How can one small binding surface satisfy a patch that is oily and aromatic in one place and positively charged in the next? That is the problem posed by the DUF4468 domain-containing protein from Bacteroidetes bacterium 46-16. Greasy side chains want dry, close-fitting partners, while charged and polar ones lose water when covered and need something in return. The binder is a nanobody, which reaches its target mainly through three loops, CDR1 to CDR3. The verdicts on binding here are computed from how well the interfaces of predicted structures score; nothing has been measured.

Target sequence: MKQSIITLLLVALSIFSAGQEYTLPFDPSTHKVNYTDVVEAQGAARKALYENGKKWILTKNSSTNPYSVSFDNEADGTVTGKGTFMLSGDRRNYVVRFTINIETKEGKYRYSFTDFIIQYQTEAEYHSGGYGMWRHTTHTDAQNLEYGLETFYPSRLEGRKPSIKWYEEINKKSFQQIDQTMQSLVGSLKQAMIVRKDW

Starting nanobody sequence: EVQLVESGGGLVQPGGSLRLSCTTSTSIFNLLIVGWYRQAPGKQRELVASIELFGYTDYADSMKGRFTISRDNARNTVFLEMNNLTTEDTAVYYCNAIEAREGKPGREYWGQGTQVTVSS

Modelled complex:
């Protein structure tokens, strides 16, 4: 009898985040969002699990959503990769980057999706005002904006003016999309990790 | 410590335009939610516009379409473009910043204010 006690503890601690409409799995010991579990795969050889995990990362790769293996060690049965997905906002799309860890043993494996970074590339902007000799033009350069997900989750902005409530509402919608996407990716990984004996 | 310096205020005729700037030298500028507030004599300070870390903006209803807030993290500066000004826009304009980084509720900072006067 084996239990995923670590996952249950992480989810329970995430629930303690006051005021959150949607809860992400937050690990207080690392202060990071982490989608992780140990999965029993009775009868599956470690090598098959390792190869399936590595193949899953490589098959997810696309021009719009890059995935890659950044490190693997067959002797230890470990694979570390990077993945991305698009996060749709009201008027913008963000790129979310994350780290994938897969650890395999005979008859079981652990996965971890963590190190989430939200990225947005701004456009150069020009703003004009004034008239005649008082005319002016403001130029802002294109900027690559990157923030760790933990900058926004759990929310720590309280007791602020109405503009903050608007900001929090946008973040809540983003957290829903992140969680839905990650649940789908976890499901996709679990399906790929099934070792069949079909000859 | 964050210190906010406003500039760009002055006297302008109705229908005219001004650009306000809020500048700081802090290394954490990219973690600031920045807003412009204004206070006319005898009135409460009110939000004009704000801009958050990813550049989302919010405007008070009466300023929509006339005012534009923008930020340039490379210059540690937030701009407020004010067009079609009326005498009702006469006020001291204050830059406000709130830290959005991890930890206790973000610290709030205020600039000294810059006077905008709209009169014939």
């Amino acid at each position: 009898m084996k239990q995923s006690i670590i996952t249950l503890l992480l989810v329970a601690l995430s629930i303690f985040s006051a005021g959150q409409e949607y809860t992400l799995p937050f690990d207080p010991s690392t202060h990071k969002v982490n989608y992780t579990d140990v999965v029993e795969a009775q009868g599956a050889a470690r090598k098959a699990l390792y190869e399936n995990g590595k193949k899953w990362i490589l098959t997810k790769n696309s021009s719009t959503n890059p995935y890659s293996v950044s490190f693997d060690n067959e002797a230890d049965g470990t694979v570390t990769g990077k993945g991305t997905f698009m996060l749709s906002g009201d008027r913008r799309n963000y790129v979310v980057r994350f780290t994938i860890n897969i650890e395999t043993k005979e008859g079981k494996y652990r996965y971890s999706f963590t190190d989430f970074i939200i990225q947005y590339q701004t456009e150069a902007e020009y703003h004009s005002g004034g008239y005649g000799m008082w005319r002016h033009t403001t130029h802002t350069d294109a900027q690559n904006l990157e923030y760790g997900l933990e900058t926004f989750y759990p929310s720590r902005l309280e007791g602020r003016k109405p503009s903050i409530k608007w900001y929090e509402e946008i973040n809540k919608k983003s957290f829903q999309q992140i969680d839905q996407t990650m649940q789908s990716l976890v499901g996709s990984l679990k399906q790929a990790m099934i070792v069949r004996k079909d000859w | 410590e964050v210190q906010l310096v406003e500039s760009g205020g002055g006297l302008v005729q109705p229908g005219g335009s001004l650009r306000l700037s809020c500048t700081t030298s802090t290394s954490i500028f990219n973690l600031l939610i920045v807003g412009w507030y204004r206070q006319a004599p005898g009135k409460q300070r009110e939000l004009v516009a704000s801009i958050e870390l990813f550049g989302y903006t919010d405007y008070a209803d009466s300023m929509k379409g006339r005012f534009t807030i923008s930020r340039d993290n490379a210059r540690n500066t937030v701009f407020l473009e004010m067009n079609n000004l009326t005498t009702e826009d006469t006020a001291v304009y204050y830059c406000n910043a709130i830290e959005a980084r991890e930890g206790k509720p973000g610290r709030e900072y205020w600039g000294q204010g810059t006077q905008v006067t709209v009169s014939s």

Numbering simply counts along each chain, not by an antibody scheme. On the target, Y94, I118, Y120, L145, Y147 and F152 supply oily and aromatic surface, W166 and Y167 add more, and R91, R92, R156, R160 and K161 bring positive charge. The starting design has no placement on this surface that the model trusts. It is the first working design.

What happens if I98, an oily CDR3 residue of the binder, is cut back to alanine, I98A? This design is predicted to bind worse, so I98 stays. Neither version has a trustworthy placement, so no contact can explain the result; the loss of oily surface is a possible reason, no more.

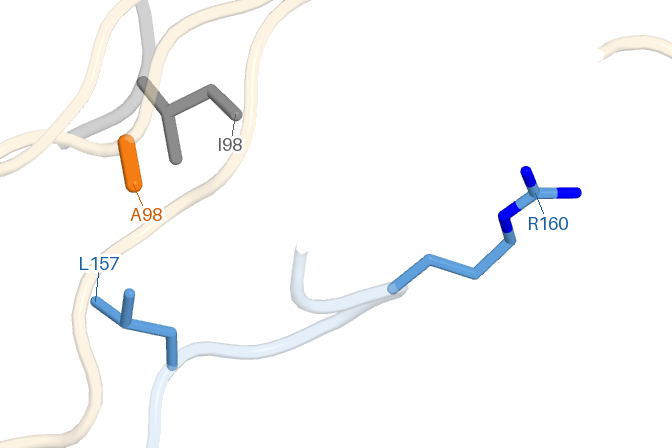
Close-up of I98A near target residues L157 and R160, with the old side chain gray, the new one orange and the target's residues blue. Throughout, dashed lines are the polar contacts of just the one model drawn; some don't hold up in repeat predictions, and the text doesn't count them.

CDR2 carries a tyrosine at position 56. Does Y56L, which trades an aromatic ring and its hydroxyl for a compact oily side chain, help or hurt? It is predicted to improve binding, and L56 is carried forward. The model now places L56 against the target's R91, R92 and W166, where Y56 had no reliable contacts. Leucine probably suits the oily face of W166 and asks for no polar partner.

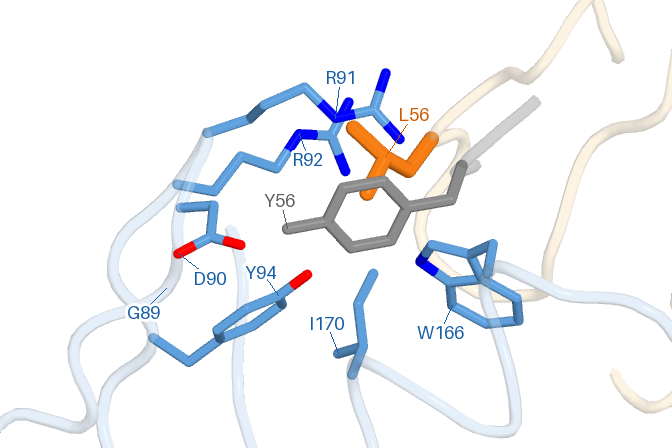
Close-up of Y56L with target residues G89, D90, R91, R92, Y94, W166 and I170.

In the working design, the backbone of G106 in CDR3 hydrogen-bonds to the target's R160. What does a long, charged side chain do here, in G106K? The replacement makes a far poorer predicted binder, and G106 is kept. The trusted placement disappears. Lysine brings positive charge towards R160, so repulsion is a likely contributor.

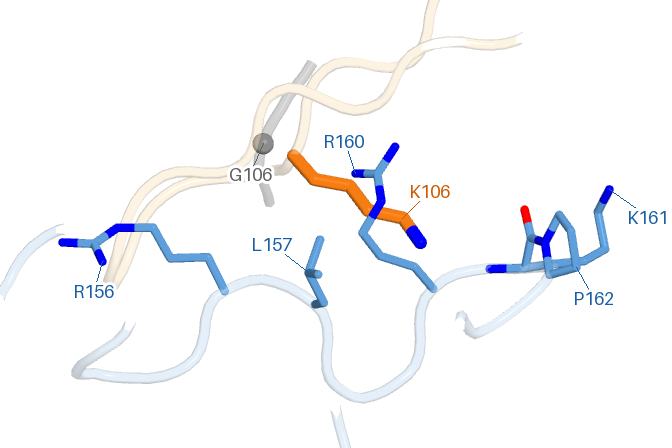
Close-up of G106K, laid onto the earlier design's pose, with target residues R156, L157, R160, K161 and P162.

R101, also in CDR3, only grazes the target's T151 and R156. Can it become lysine, R101K, with its positive charge intact? No: this design is predicted to bind far worse, and the working design stands. Such slight contacts do not explain so large a loss. Charge alone is evidently not enough to replace arginine in the model, but what else matters is unclear.

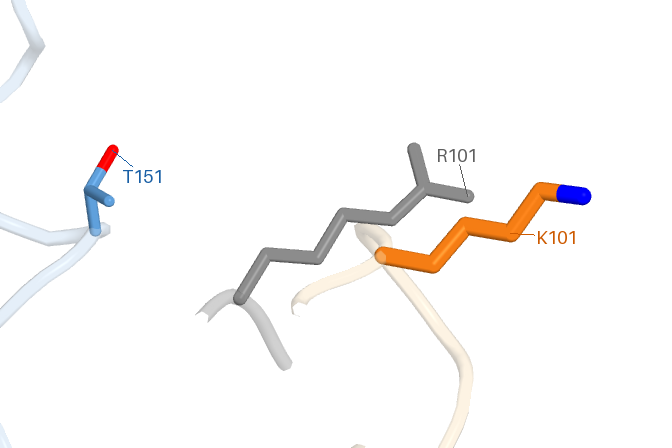
Close-up of R101K, laid onto the earlier design's pose, with target residue T151.

Next come three replacements together: L31I in CDR1, L53W in CDR2 and E102D in CDR3. How does the set fare? It is predicted to impair binding severely, and none is adopted. Before the change, L31 lies against the target's Y147, L53 covers Y147 and F152 while its backbone hydrogen-bonds to Y147, and E102 lightly meets R156. Tryptophan's bulk may be hard to fit at 53, but the set cannot show which change does the damage.

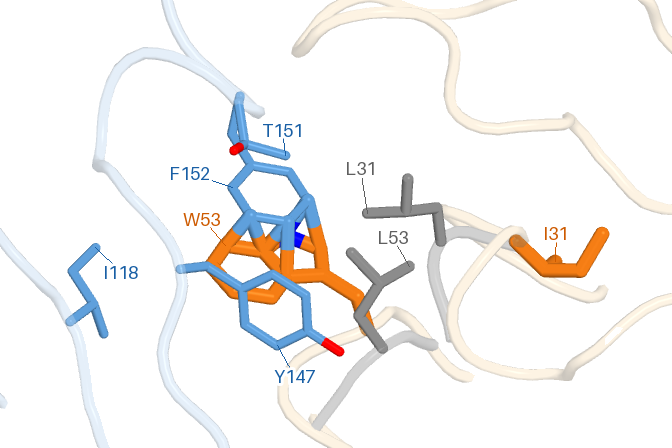
Close-up of L53W and L31I with target residues I118, Y147, T151 and F152.

F54 in CDR2 sits among the target's Y94, I118, Y120, L145, Y147 and F152, and its backbone hydrogen-bonds to R92. Would a larger aromatic, F54W, fill the site better? The result is a far poorer predicted binder, so F54 remains. No reliable placement survives. Since tryptophan is also oily and aromatic, its extra size is the likelier problem.

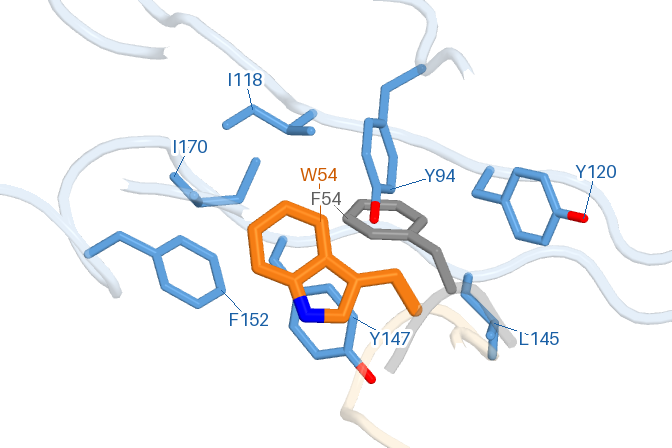
Close-up of F54W with target residues Y94, I118, Y120, L145, Y147, F152 and I170.

What if the same phenylalanine gives way to a flexible, unbranched side chain, F54M? Predicted binding is essentially unchanged, and the working design keeps F54. M54 holds the same oily neighbors, adds Q119 and retains the backbone bond to R92. Elsewhere, Y37, L47 and S50 gain contacts with S163, while R19 loses H136 and T138. Methionine is probably long and oily enough to stand in for the ring here.

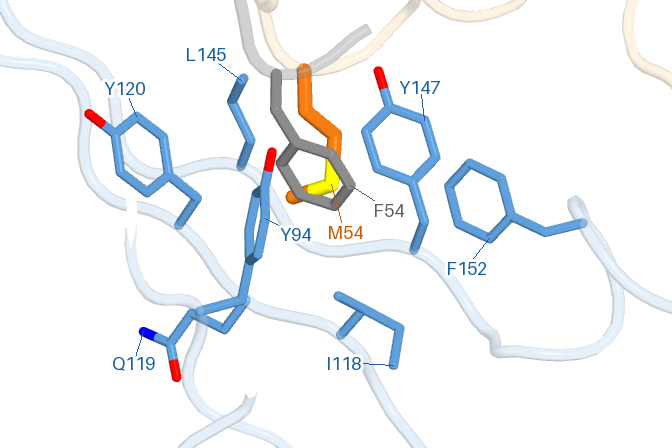
Close-up of F54M with target residues Y94, I118, Q119, Y120, L145, Y147 and F152.

Consider L56P in CDR2 with I98L and E108D in CDR3. Can the interface absorb all three? This design is predicted to bind far worse, and all three are dropped. At stake are L56's packing on R91, R92 and W166, I98's contact with I164, and a salt bridge from E108 to R160. Proline restricts the backbone and aspartate has a shorter reach than glutamate, so either could hurt; the trial cannot separate them.

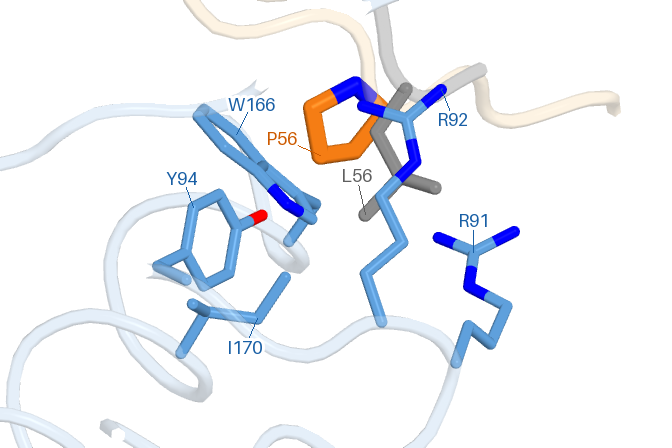
Close-up of L56P, laid onto the earlier design's pose, with target residues R91, R92, Y94, W166 and I170.

L53 touches the target's Y147 and F152. What does the slimmer, more flexible methionine do in L53M? It is predicted to improve binding, and M53 joins the working design. Its own listed contacts are the same as leucine's, including the backbone bond to Y147. The gains lie elsewhere: Y37 hydrogen-bonds to S163, L47 packs on S163, and S50 hydrogen-bonds to W166. Methionine's flexibility may ease the fit, though the contacts do not prove it.

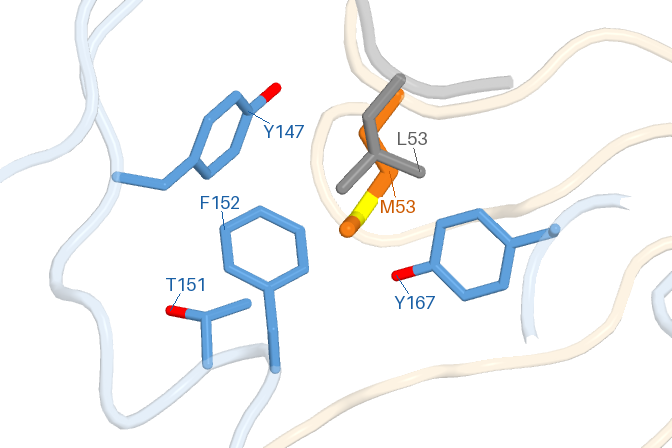
Close-up of L53M with target residues Y147, T151, F152 and Y167.

G103, in CDR3, makes only slight contact with the target's R156. Is there something to gain from a polar side chain, G103Q? The design is predicted to bind about as well as before, so G103 is retained. Q103 reaches H31 instead, but S17 loses its hydrogen bond to the backbone of G130. One contact gained and one lost may roughly cancel.

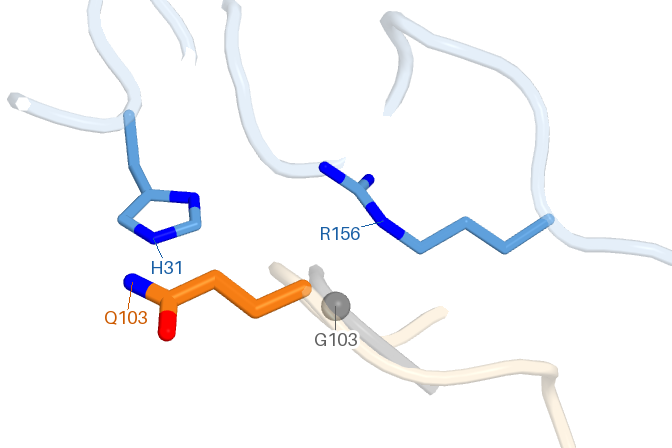
Close-up of G103Q with target residues H31 and R156.

Now F54W returns, joined by L56S in CDR2 and G103L in CDR3. Does the company change its fate? The set is a far poorer predicted binder and is not carried forward. F54W failed alone in an earlier working design, so it is a plausible contributor. L56S also gives up oily surface beside W166, but its share, like that of G103L, is unresolved.

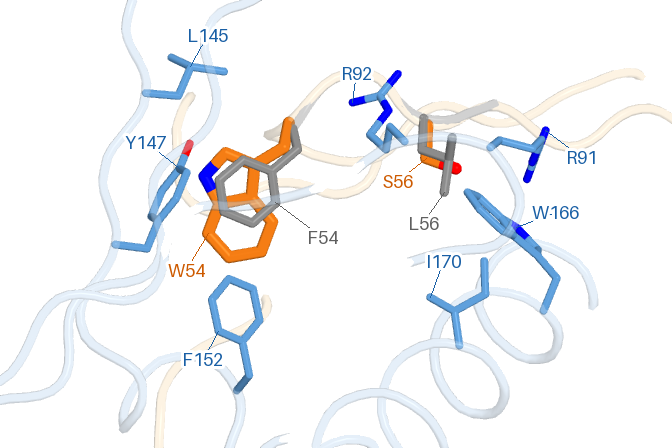
Close-up of F54W and L56S, laid onto the earlier design's pose, with target residues R91, R92, L145, Y147, F152, W166 and I170.

Three CDR2 replacements come next: S50V, F54V and L56Y, the last restoring the original tyrosine. What is the combined effect? It is predicted to impair binding greatly, and the working design is unchanged. S50 had been hydrogen-bonding to W166, which valine's side chain cannot do, and valine is much smaller than the phenylalanine at 54. Either loss could matter, but the blame cannot be divided.

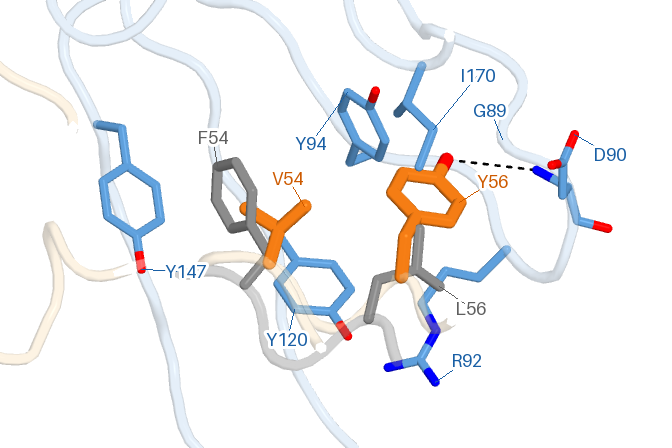
Close-up of F54V and L56Y with target residues G89, D90, R92, Y94, Y120, Y147 and I170.

With M53 now in place, how does F54M behave? This time it is predicted to bind worse, and F54 stays. M54 again keeps the oily neighbors and the bond to R92, and again adds Q119. L56 gains I170, but L31 loses Y147. That lost contact may contribute, though the changes are too small to settle why the verdict differs from before.

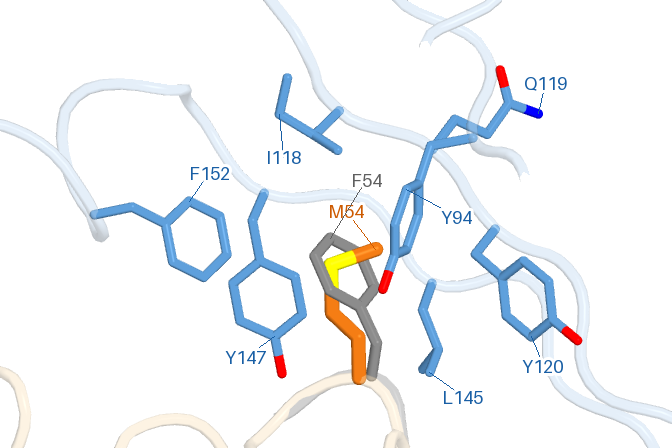
Close-up of F54M with target residues Y94, I118, Q119, Y120, L145, Y147 and F152.

Would the shorter, branched leucine serve instead, as F54L? It is a far poorer predicted binder, and F54 is kept. The trusted placement is lost. Leucine is oily too, so oiliness alone is not enough; it probably fills less of the space that phenylalanine occupies.

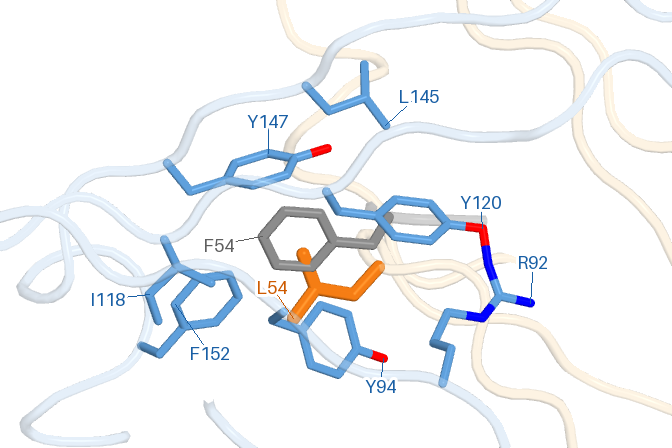
Close-up of F54L with target residues R92, Y94, I118, Y120, L145, Y147 and F152.

In CDR1, N30 packs on the target's Y147 and hydrogen-bonds to it through its backbone. What does N30H change? Predicted binding stays level, and N30 is retained. The backbone bond persists, as it does not depend on the side chain, which may be why the change is tolerated. The packing on Y147 goes, as does E102's contact with E150.

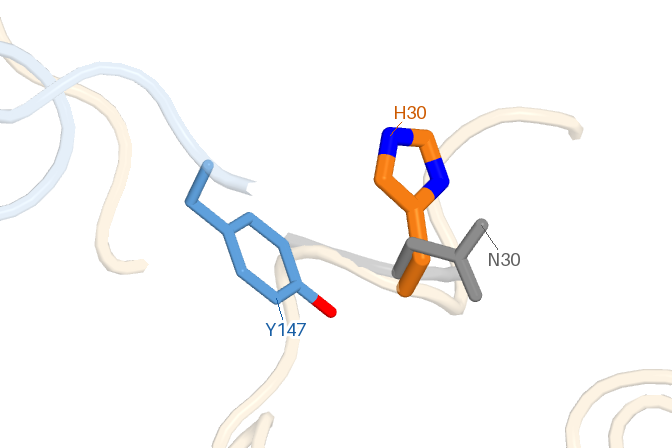
Close-up of N30H with target residue Y147.

R101 still only brushes R156. Might a large aromatic do more, as R101W? The replacement is predicted to impair binding drastically, and R101 stays. Tryptophan removes the positive charge, but lysine kept it and also failed, so charge cannot be the whole story. The contacts leave arginine's importance unexplained.

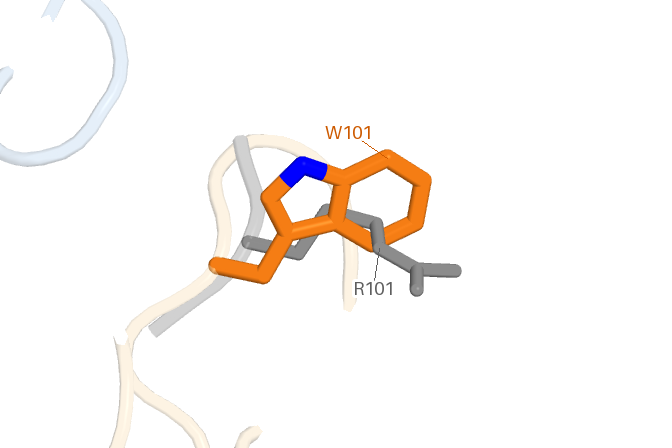
Close-up of R101W, with no target residue close enough to be drawn.

Finally in this sequence of questions, take I33V in CDR1, D58W in CDR2 and A100L in CDR3 together. Do they help? As a set they are predicted to bind better, and all three enter the working design. V33 keeps I164 and Y167, W58 still packs on W166, and L100 turns a slight touch into packing on T151, F152 and L157. New hydrogen bonds link R19 to H136, E52 to Y167 and N96 to S163, while S17, Y37 and M53 each lose one. Added oily surface at 58 and 100 is a reasonable explanation, but no single replacement earns the credit.

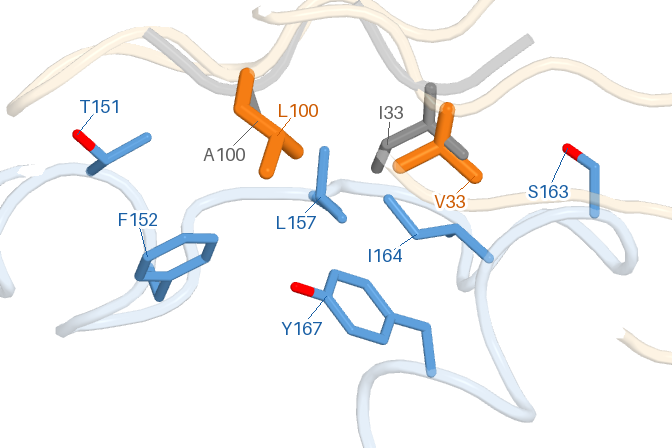
Close-up of I33V and A100L with target residues T151, F152, L157, S163, I164 and Y167.

The overall best design therefore carries Y56L, L53M, I33V, D58W and A100L. It is predicted to bind far better than the starting design, with moderate confidence in its modelled interface.

Final nanobody sequence: EVQLVESGGGLVQPGGSLRLSCTTSTSIFNLLVVGWYRQAPGKQRELVASIEMFGLTWYADSMKGRFTISRDNARNTVFLEMNNLTTEDTAVYYCNAIELREGKPGREYWGQGTQVTVSS

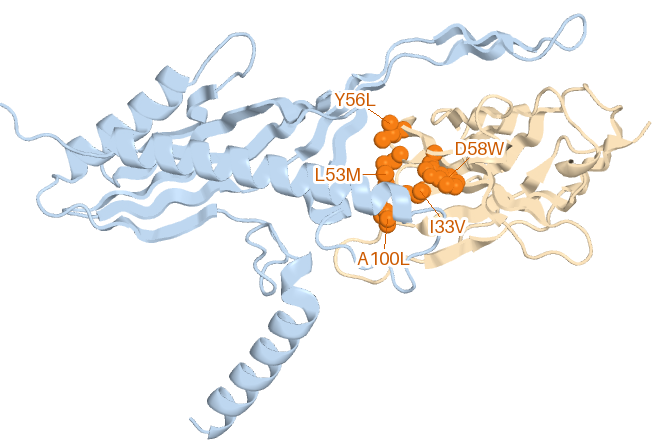
The whole final complex, with the target pale blue, the binder pale orange and the side chains that differ from the start as orange spheres.

What, then, does this target want from a binder? The predictions favor an oily core in CDR2. Position 54 wants phenylalanine: methionine is level at one stage and worse at another, while leucine and tryptophan each fail badly alone. Leucine at 56 and methionine at 53 improve on what they replace. V33, W58 and L100 are favored as a set, their separate worth unknown.

Around that core, polar partners matter. S50 hydrogen-bonds to S163 and W166, and E108 forms a salt bridge with K161, so a small hydroxyl and a long acid look sensible, though their replacements were tried only in groups. In CDR3, isoleucine at 98 is favored over alanine, arginine at 101 is worth keeping for reasons still unclear, and glycine at 106 should not become lysine. Positions 30 and 103 tolerate the single changes tried.

What should be avoided? Extra bulk or lost length at 54, and added positive charge near R160 and K161. E102 sits close to the target's E150, a like-charge pairing that may be a weak spot, but no trial tests it alone.